# A nanobody at the active site of thioredoxin

Thioredoxin, a small redox protein, presents a mixed chemical problem around its active site. An exposed tryptophan, a charged carboxylate and a loop with free backbone hydrogen-bonding groups lie close together, so a binder has to cover nonpolar surface while satisfying the polar groups beside it. The target here was a thioredoxin from Mollicutes, and the binder was a nanobody.

Target sequence: MAEMIKVSTKAEFDKLISEGKTFVDFNATWCGPCKMQMPLVHMLSQKTEGVKFIDLDVDLVPEVAQQYQIMSIPTLMLFEEGKELKKNVGFMDPTKLDNFIK

Starting nanobody: QVQLVETGGGLVQAGGSLRLSCVASGGSASPPYEGWFRQAPGKERDFVAGITLKGLKTYYQDSVKGRFTISRDNAKNTVYLQMNSLKPEDTAVYYCKAGIKEVNPGENFIIVWGRGTLVTVSS

The predicted pose of the binder on its target:
Amino acid sequence: MAEMIKVSTKAEFDKLISEGKTFVDFNATWCGPCKMQMPLVHMLSQKTEGVKFIDLDVDLVPEVAQQYQIMSIPTLMLFEEGKELKKNVGFMDPTKLDNFIK
Amino acid sequence: QVQLVETGGGLVQAGGSLRLSCVASGGSASPPYEGWFRQAPGKERDFVAGITLKGLKTYYQDSVKGRFTISRDNAKNTVYLQMNSLKPEDTAVYYCKAGIKEVNPGENFIIVWGRGTLVTVSS
Repeated sequence: MAEMIKVSTKAEFDKLISEGKTFVDFNATWCGPCKMQMPLVHMLSQKTEGVKFIDLDVDLVPEVAQQYQIMSIPTLMLFEEGKELKKNVGFMDPTKLDNFIK
Repeated sequence: QVQLVETGGGLVQAGGSLRLSCVASGGSASPPYEGWFRQAPGKERDFVAGITLKGLKTYYQDSVKGRFTISRDNAKNTVYLQMNSLKPEDTAVYYCKAGIKEVNPGENFIIVWGRGTLVTVSS
């Protein structure tokens, strides 16, 4: 069973995205759509090999959210070797998630 | 479009008190979530306290529990942070943040920040 990695610092986040492919879920505990998104992201993580999955709480690590100009949540991003590959602002259903991670 | 303006910062002696205010304007209703954050010199911005309109639920960073109180005056559309028993380590720029629910499809929340107000606590 794969686990979402919850980061608490910018340094931890930067280290995690620096190697390989990383999926990031920008969210907050008060955000209803984010709570609907998280189970779908968790299901995606269980069927996807070779990708790290990060739970980025914009209240817990606001400096990362500012760095990537996250002005709306949920926002989902895909990184490879420390570089942004894709960004989606807003909720993604399972079909969109499957296409996004490819 | 919602705008947030913080007031109430300043210089205060250790052990003293300050009350910060954050006035929200430009929206149709009170934001569903409002919070206070702070950034000390050379440090990252940290959560301090938050409040939701749903039953006035409040949240606090452990280091401020019992000393700081977040509250809201709905008539004035203003959120307060009452800071008591202030310590030098509370010195920081304090920022107000709001989460605004979008009405359109997508069910997103827009994040809005204030410009900040400086609090300096001297020993």

Residues are numbered sequentially along each chain, without antibody-specific numbering. All structures and binding changes were computed predictions, and none was measured.

In the starting model, the binder's Tyr33 (CDR1) lay against the target's Trp30. From CDR3, Lys97 formed a salt bridge with Asp59, Asn108 hydrogen-bonded to Ser72, and Phe109 and Ile111 paired with the backbone of Ile73 and Met71, respectively. The framework residues Phe37 and Glu44 met the target at Asp59, Pro62 and Glu63. Each round edited the best design so far, called the template.

## Round 1: Tyr33Leu

Under Tyr33Leu, predicted binding was far worse. The binder's tyrosine had rested on the target's Trp30, and with leucine no reliable complex emerged. A branched aliphatic group may have been a poor substitute for a flat ring against the indole. The starting design remained the template.

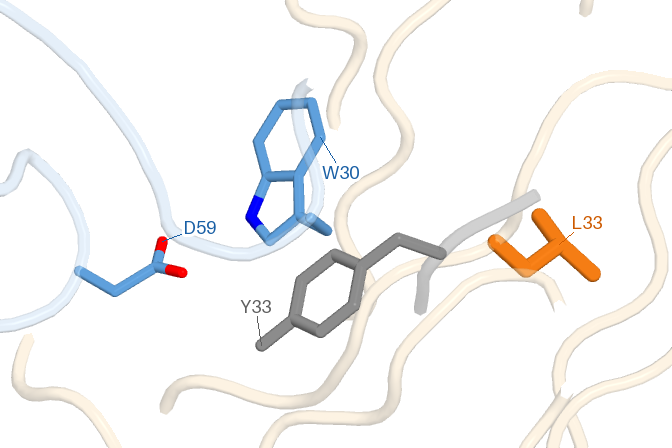
Tyr33Leu beside the target's Trp30 and Asp59, with the old side chain gray, the new one orange and target residues blue. In every panel, a dashed line is a polar contact in that particular model; the text follows the consensus of the predictions, so the two can differ.

## Round 2: Ile111Leu

The Ile111Leu variant was predicted to be an improved binder. Isoleucine had contributed a backbone hydrogen bond with the target's Met71. Leucine kept it and also nestled against Trp30, Val58, Met71 and Ile73, probably because branching one carbon farther out suited this hydrophobic patch. Elsewhere, the binder's Phe47 gained contact with Asp59, and Phe109 gained a backbone hydrogen bond to Ser72. This variant became the template.

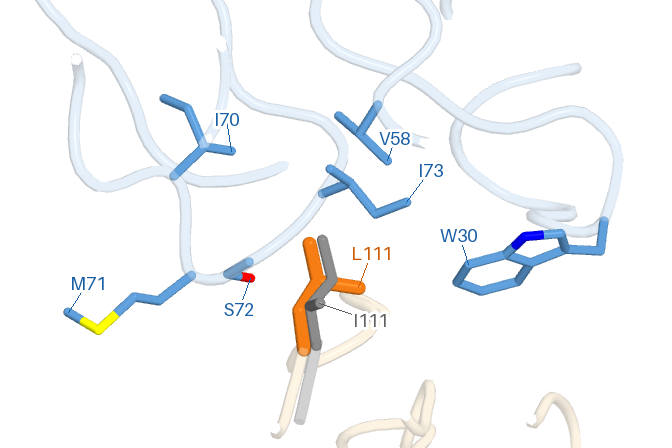
Ile111Leu among the target's Trp30, Val58, Met71 and Ile73.

## Round 3: Phe109Gly

Phe109Gly diminished predicted affinity. The phenylalanine had covered the target's Trp30, Cys31 and Pro33 while its backbone bonded to Ser72 and Ile73. The glycine variant could not be placed with confidence, plausibly because it lost that nonpolar cover and loosened the loop. The edit was dropped.

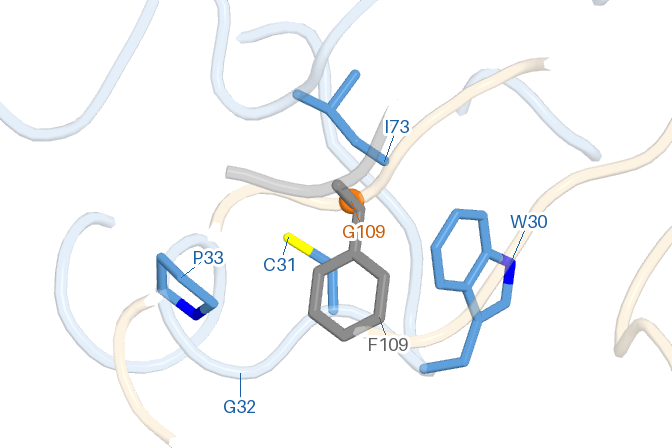
Phe109Gly near the target's Trp30, Cys31, Pro33 and Ile73.

## Round 4: Tyr33Arg

Tyr33Arg underperformed the template in the prediction. In this template, the binder's Tyr33 both touched Trp30 and hydrogen-bonded to Asp59. Arginine can in principle stack on an indole and pair with a carboxylate, but its binding mode was uncertain, perhaps because a flexible chain replaced a rigid ring. Tyrosine stayed.

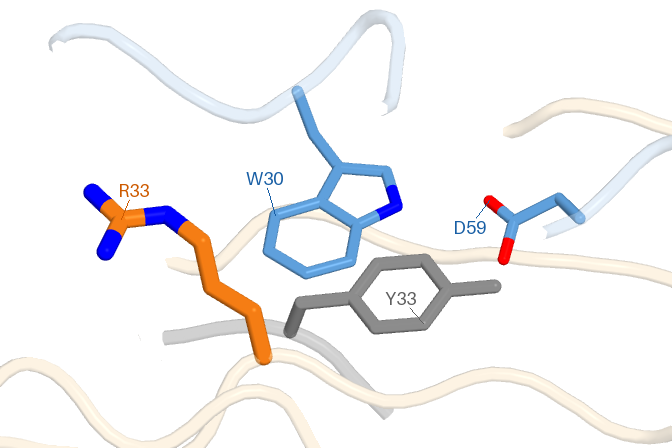
Tyr33Arg beside the target's Trp30 and Asp59.

## Round 5: Gly99Pro

Gly99Pro rendered the modelled binder far less sticky toward the target. This CDR3 glycine had only grazed Trp30, so lost contact hardly explained the absence of a dependable complex. Proline restricts the backbone and removes an amide hydrogen, which may have disturbed the loop. It was rejected.

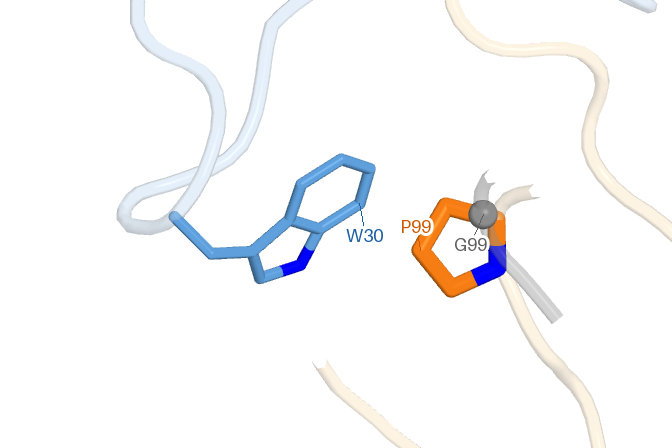
Gly99Pro next to the target's Trp30.

## Round 6: Lys97Tyr

Computed binding strength for Lys97Tyr was far lower than for the template. The binder's lysine had formed the salt bridge with Asp59, which a neutral, bulky tyrosine could not reproduce, and no convincing arrangement was found. The result suggested that the charge pair mattered, and lysine was retained.

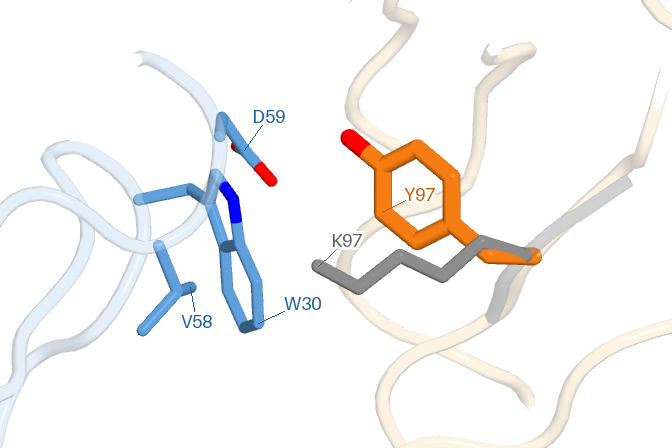
Lys97Tyr, laid onto the template's pose, with the target's Trp30, Val58 and Asp59.

## Round 7: Tyr33Leu

Under Tyr33Leu, now on the Leu111 template, predicted binding was again far worse. The edit removed both the ring against Trp30 and the hydroxyl bonded to Asp59, and the docking became uncertain. The added packing at binder position 111 evidently did not compensate, so the template stood.

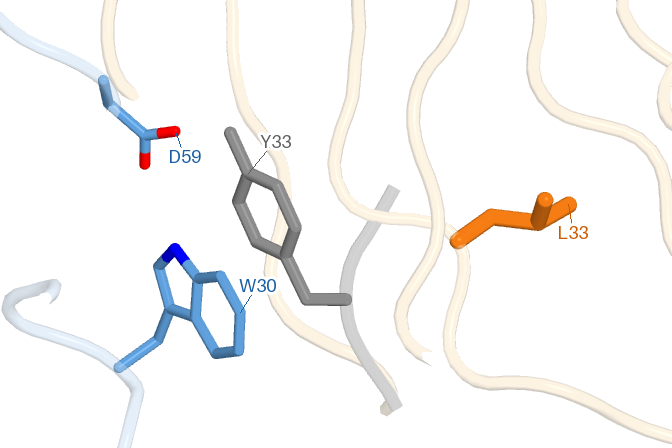
Tyr33Leu, laid onto the template's pose, with the target's Trp30 and Asp59.

## Round 8: Leu111Asn

The Leu111Asn variant was predicted to be a severely impaired binder. Leucine had sat among the target's Trp30, Val58, Met71 and Ile73, whereas asparagine gave no trustworthy pose. The two are similar in size, which pointed to the cost of placing a polar amide in nonpolar surroundings. Leucine was kept.

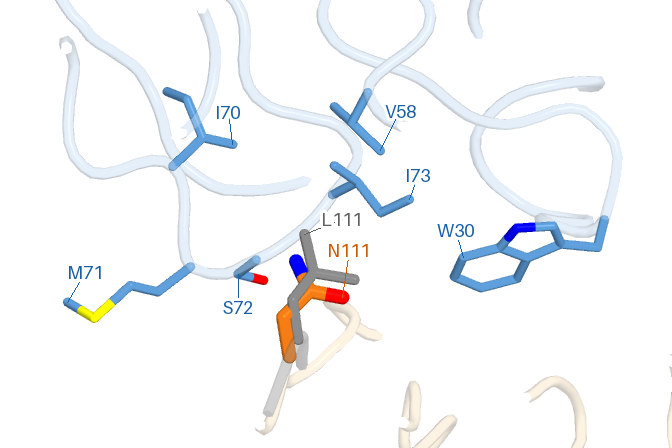
Leu111Asn, laid onto the template's pose, among the target's Trp30, Val58, Met71 and Ile73.

## Round 9: Gly99Ala

Gly99Ala diminished predicted affinity. Alanine pressed against Trp30, which glycine had scarcely reached, but the hydrogen bond from the binder's Asn108 to Ser72 disappeared. Together with the proline result, this suggested that the loop needed glycine's small size or conformational freedom. The edit was discarded.

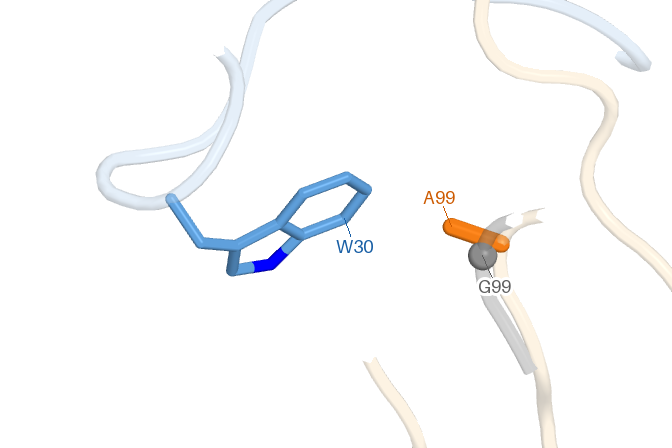
Gly99Ala next to the target's Trp30.

## Round 10: Tyr33Lys

Tyr33Lys fell short of the template in the prediction. Tyrosine's contacts with Trp30 and Asp59 gave way to an ill-defined complex. As with arginine, a positive charge near the target's aspartate did not appear to make up for the ring, and the template was unchanged.

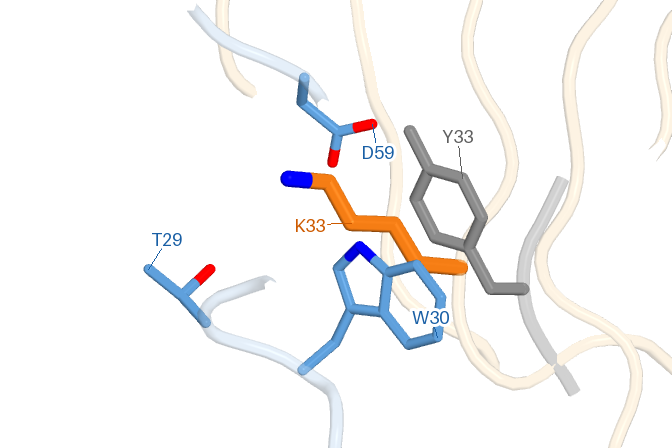
Tyr33Lys near the target's Thr29, Trp30 and Asp59.

## Round 11: Tyr33Glu and Gly106Ser

Together, Tyr33Glu and Gly106Ser made the modelled binder far less sticky, and no reliable pose remained. Glutamate replaced the ring on Trp30 with a charge that could repel Asp59, while Gly106 in CDR3 had made no steady target contact. Position 33 was the likelier cause, although the effects were not separated. Neither edit was kept.

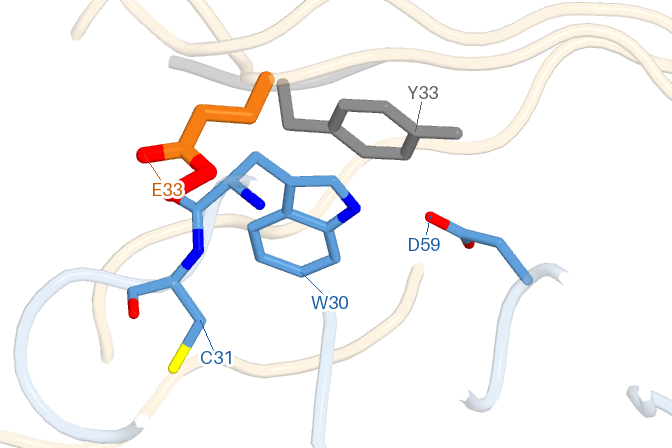
Tyr33Glu near the target's Trp30, Cys31 and Asp59.

## Round 12: Tyr33Met and Phe109Ile

Computed binding strength with Tyr33Met and Phe109Ile was far lower than for the template. Both original rings had touched the target's Trp30, and Phe109 had also covered Cys31 and Pro33. With both gone, the binder could not be placed securely. This round could not apportion the loss, and the pair was dropped.

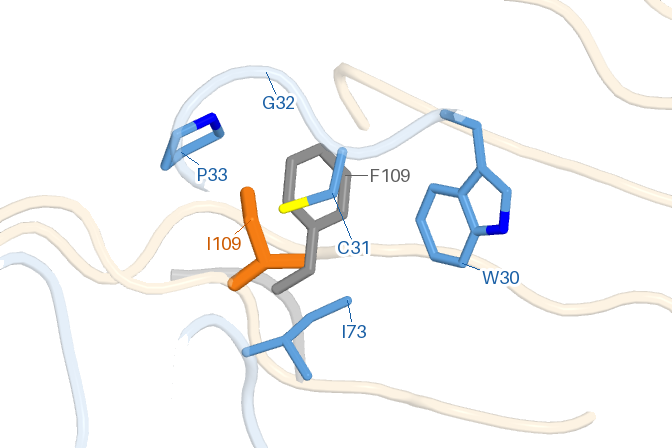
Phe109Ile near the target's Trp30, Cys31, Pro33 and Ile73.

## Round 13: Phe109Trp

Under Phe109Trp, predicted binding was far worse. Phenylalanine had fitted against Trp30, Cys31 and Pro33, but tryptophan yielded no credible complex. The larger ring system may have crowded the site and strained the backbone pairing with Ile73. The template stood.

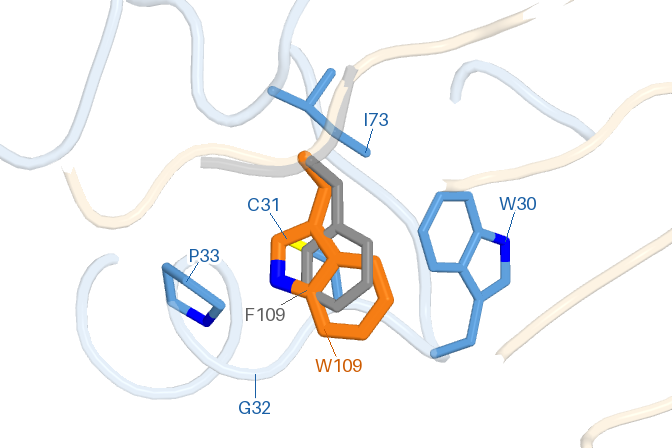
Phe109Trp near the target's Trp30, Cys31, Pro33 and Ile73.

## Round 14: Thr52Glu and Phe109Ile

The variant with Thr52Glu and Phe109Ile was predicted to be an improved binder. In CDR2, glutamate lay against Trp30, which threonine had only brushed. Isoleucine preserved phenylalanine's contacts and backbone hydrogen bonds and added packing against Ile73, although the bond from the binder's Asn108 to Ser72 was lost.

Neither edit was tested alone, so the gain belonged to the pair, and both entered the template. Isoleucine's acceptability here suggested that Tyr33Met had contributed to the loss in round 12.

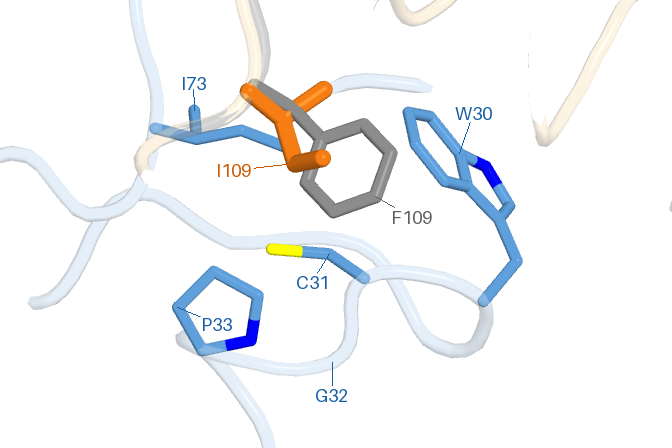
Phe109Ile with the target's Trp30, Cys31, Pro33 and Ile73.

## Round 15: Glu107Asp

Glu107Asp left predicted affinity essentially intact. Both acidic side chains at this CDR3 position made only glancing contact with the target's Pro33, so shortening the chain had little to disturb. Glutamate stayed in the template.

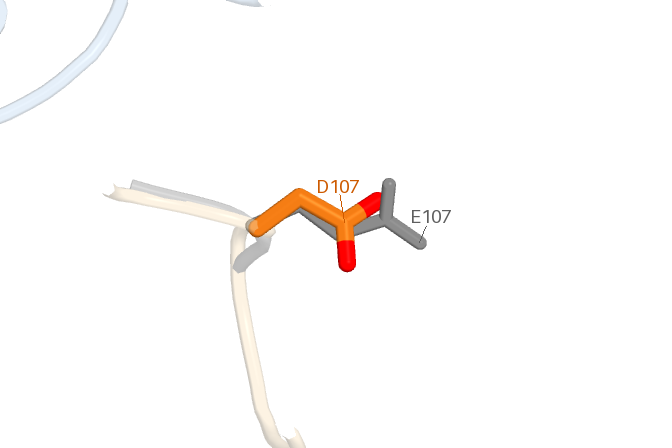
Glu107Asp, with no target residue close enough to be drawn.

## Round 16: Tyr33Phe

Tyr33Phe outperformed the template in the prediction. In this template, the binder's Tyr33 still rested on Trp30 but no longer hydrogen-bonded to Asp59. Phenylalanine kept the ring contact and may have avoided the cost of partly burying an unpaired hydroxyl, although the contacts alone did not explain the gain. The edit was adopted.

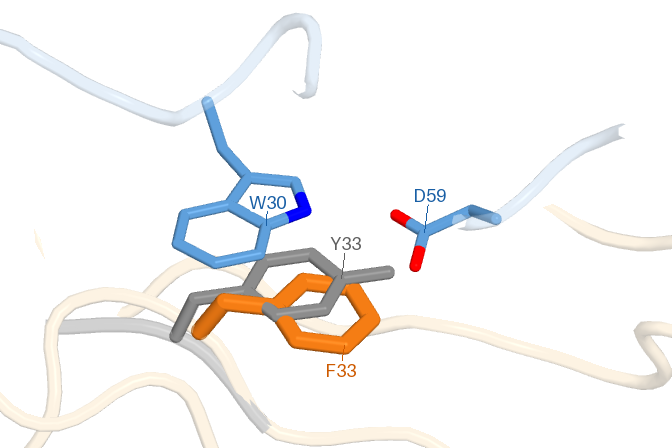
Tyr33Phe beside the target's Trp30 and Asp59.

## The final design

The best design carried Tyr33Phe, Thr52Glu, Phe109Ile and Ile111Leu. It was predicted to bind far better than the starting nanobody, with a confidently modelled interface.

Final nanobody: QVQLVETGGGLVQAGGSLRLSCVASGGSASPPFEGWFRQAPGKERDFVAGIELKGLKTYYQDSVKGRFTISRDNAKNTVYLQMNSLKPEDTAVYYCKAGIKEVNPGENIILVWGRGTLVTVSS

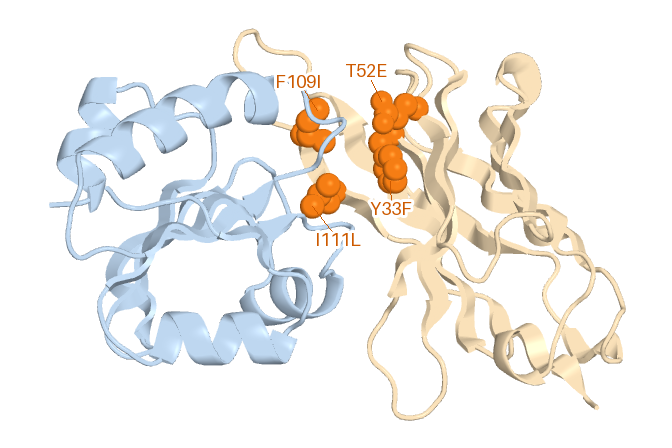
The final complex, with the target pale blue, the binder pale orange and side chains that differ from the start as orange spheres.

## What the target wants from a binder

The predictions favored surrounding the target's Trp30 with well-fitted side chains. Binder position 33 needed an aromatic ring, with phenylalanine preferred in the final setting. Position 111 favored leucine against Trp30, Met71 and Ile73. Position 109 suited a medium-sized hydrophobic residue over Trp30, Cys31 and Pro33, either phenylalanine or isoleucine, the latter favored in combination with Glu52.

The favored designs also kept the backbone pairing of positions 109 and 111 with Ile73 and Met71, and the salt bridge from Lys97 to Asp59. The framework residues Phe37, Glu44 and Arg45 supplied flanking contacts in the final model but were never varied.

The predictions disfavored aliphatic or charged residues at 33, a polar amide at 111, glycine or tryptophan at 109, tyrosine in place of Lys97, and alanine or proline in place of Gly99.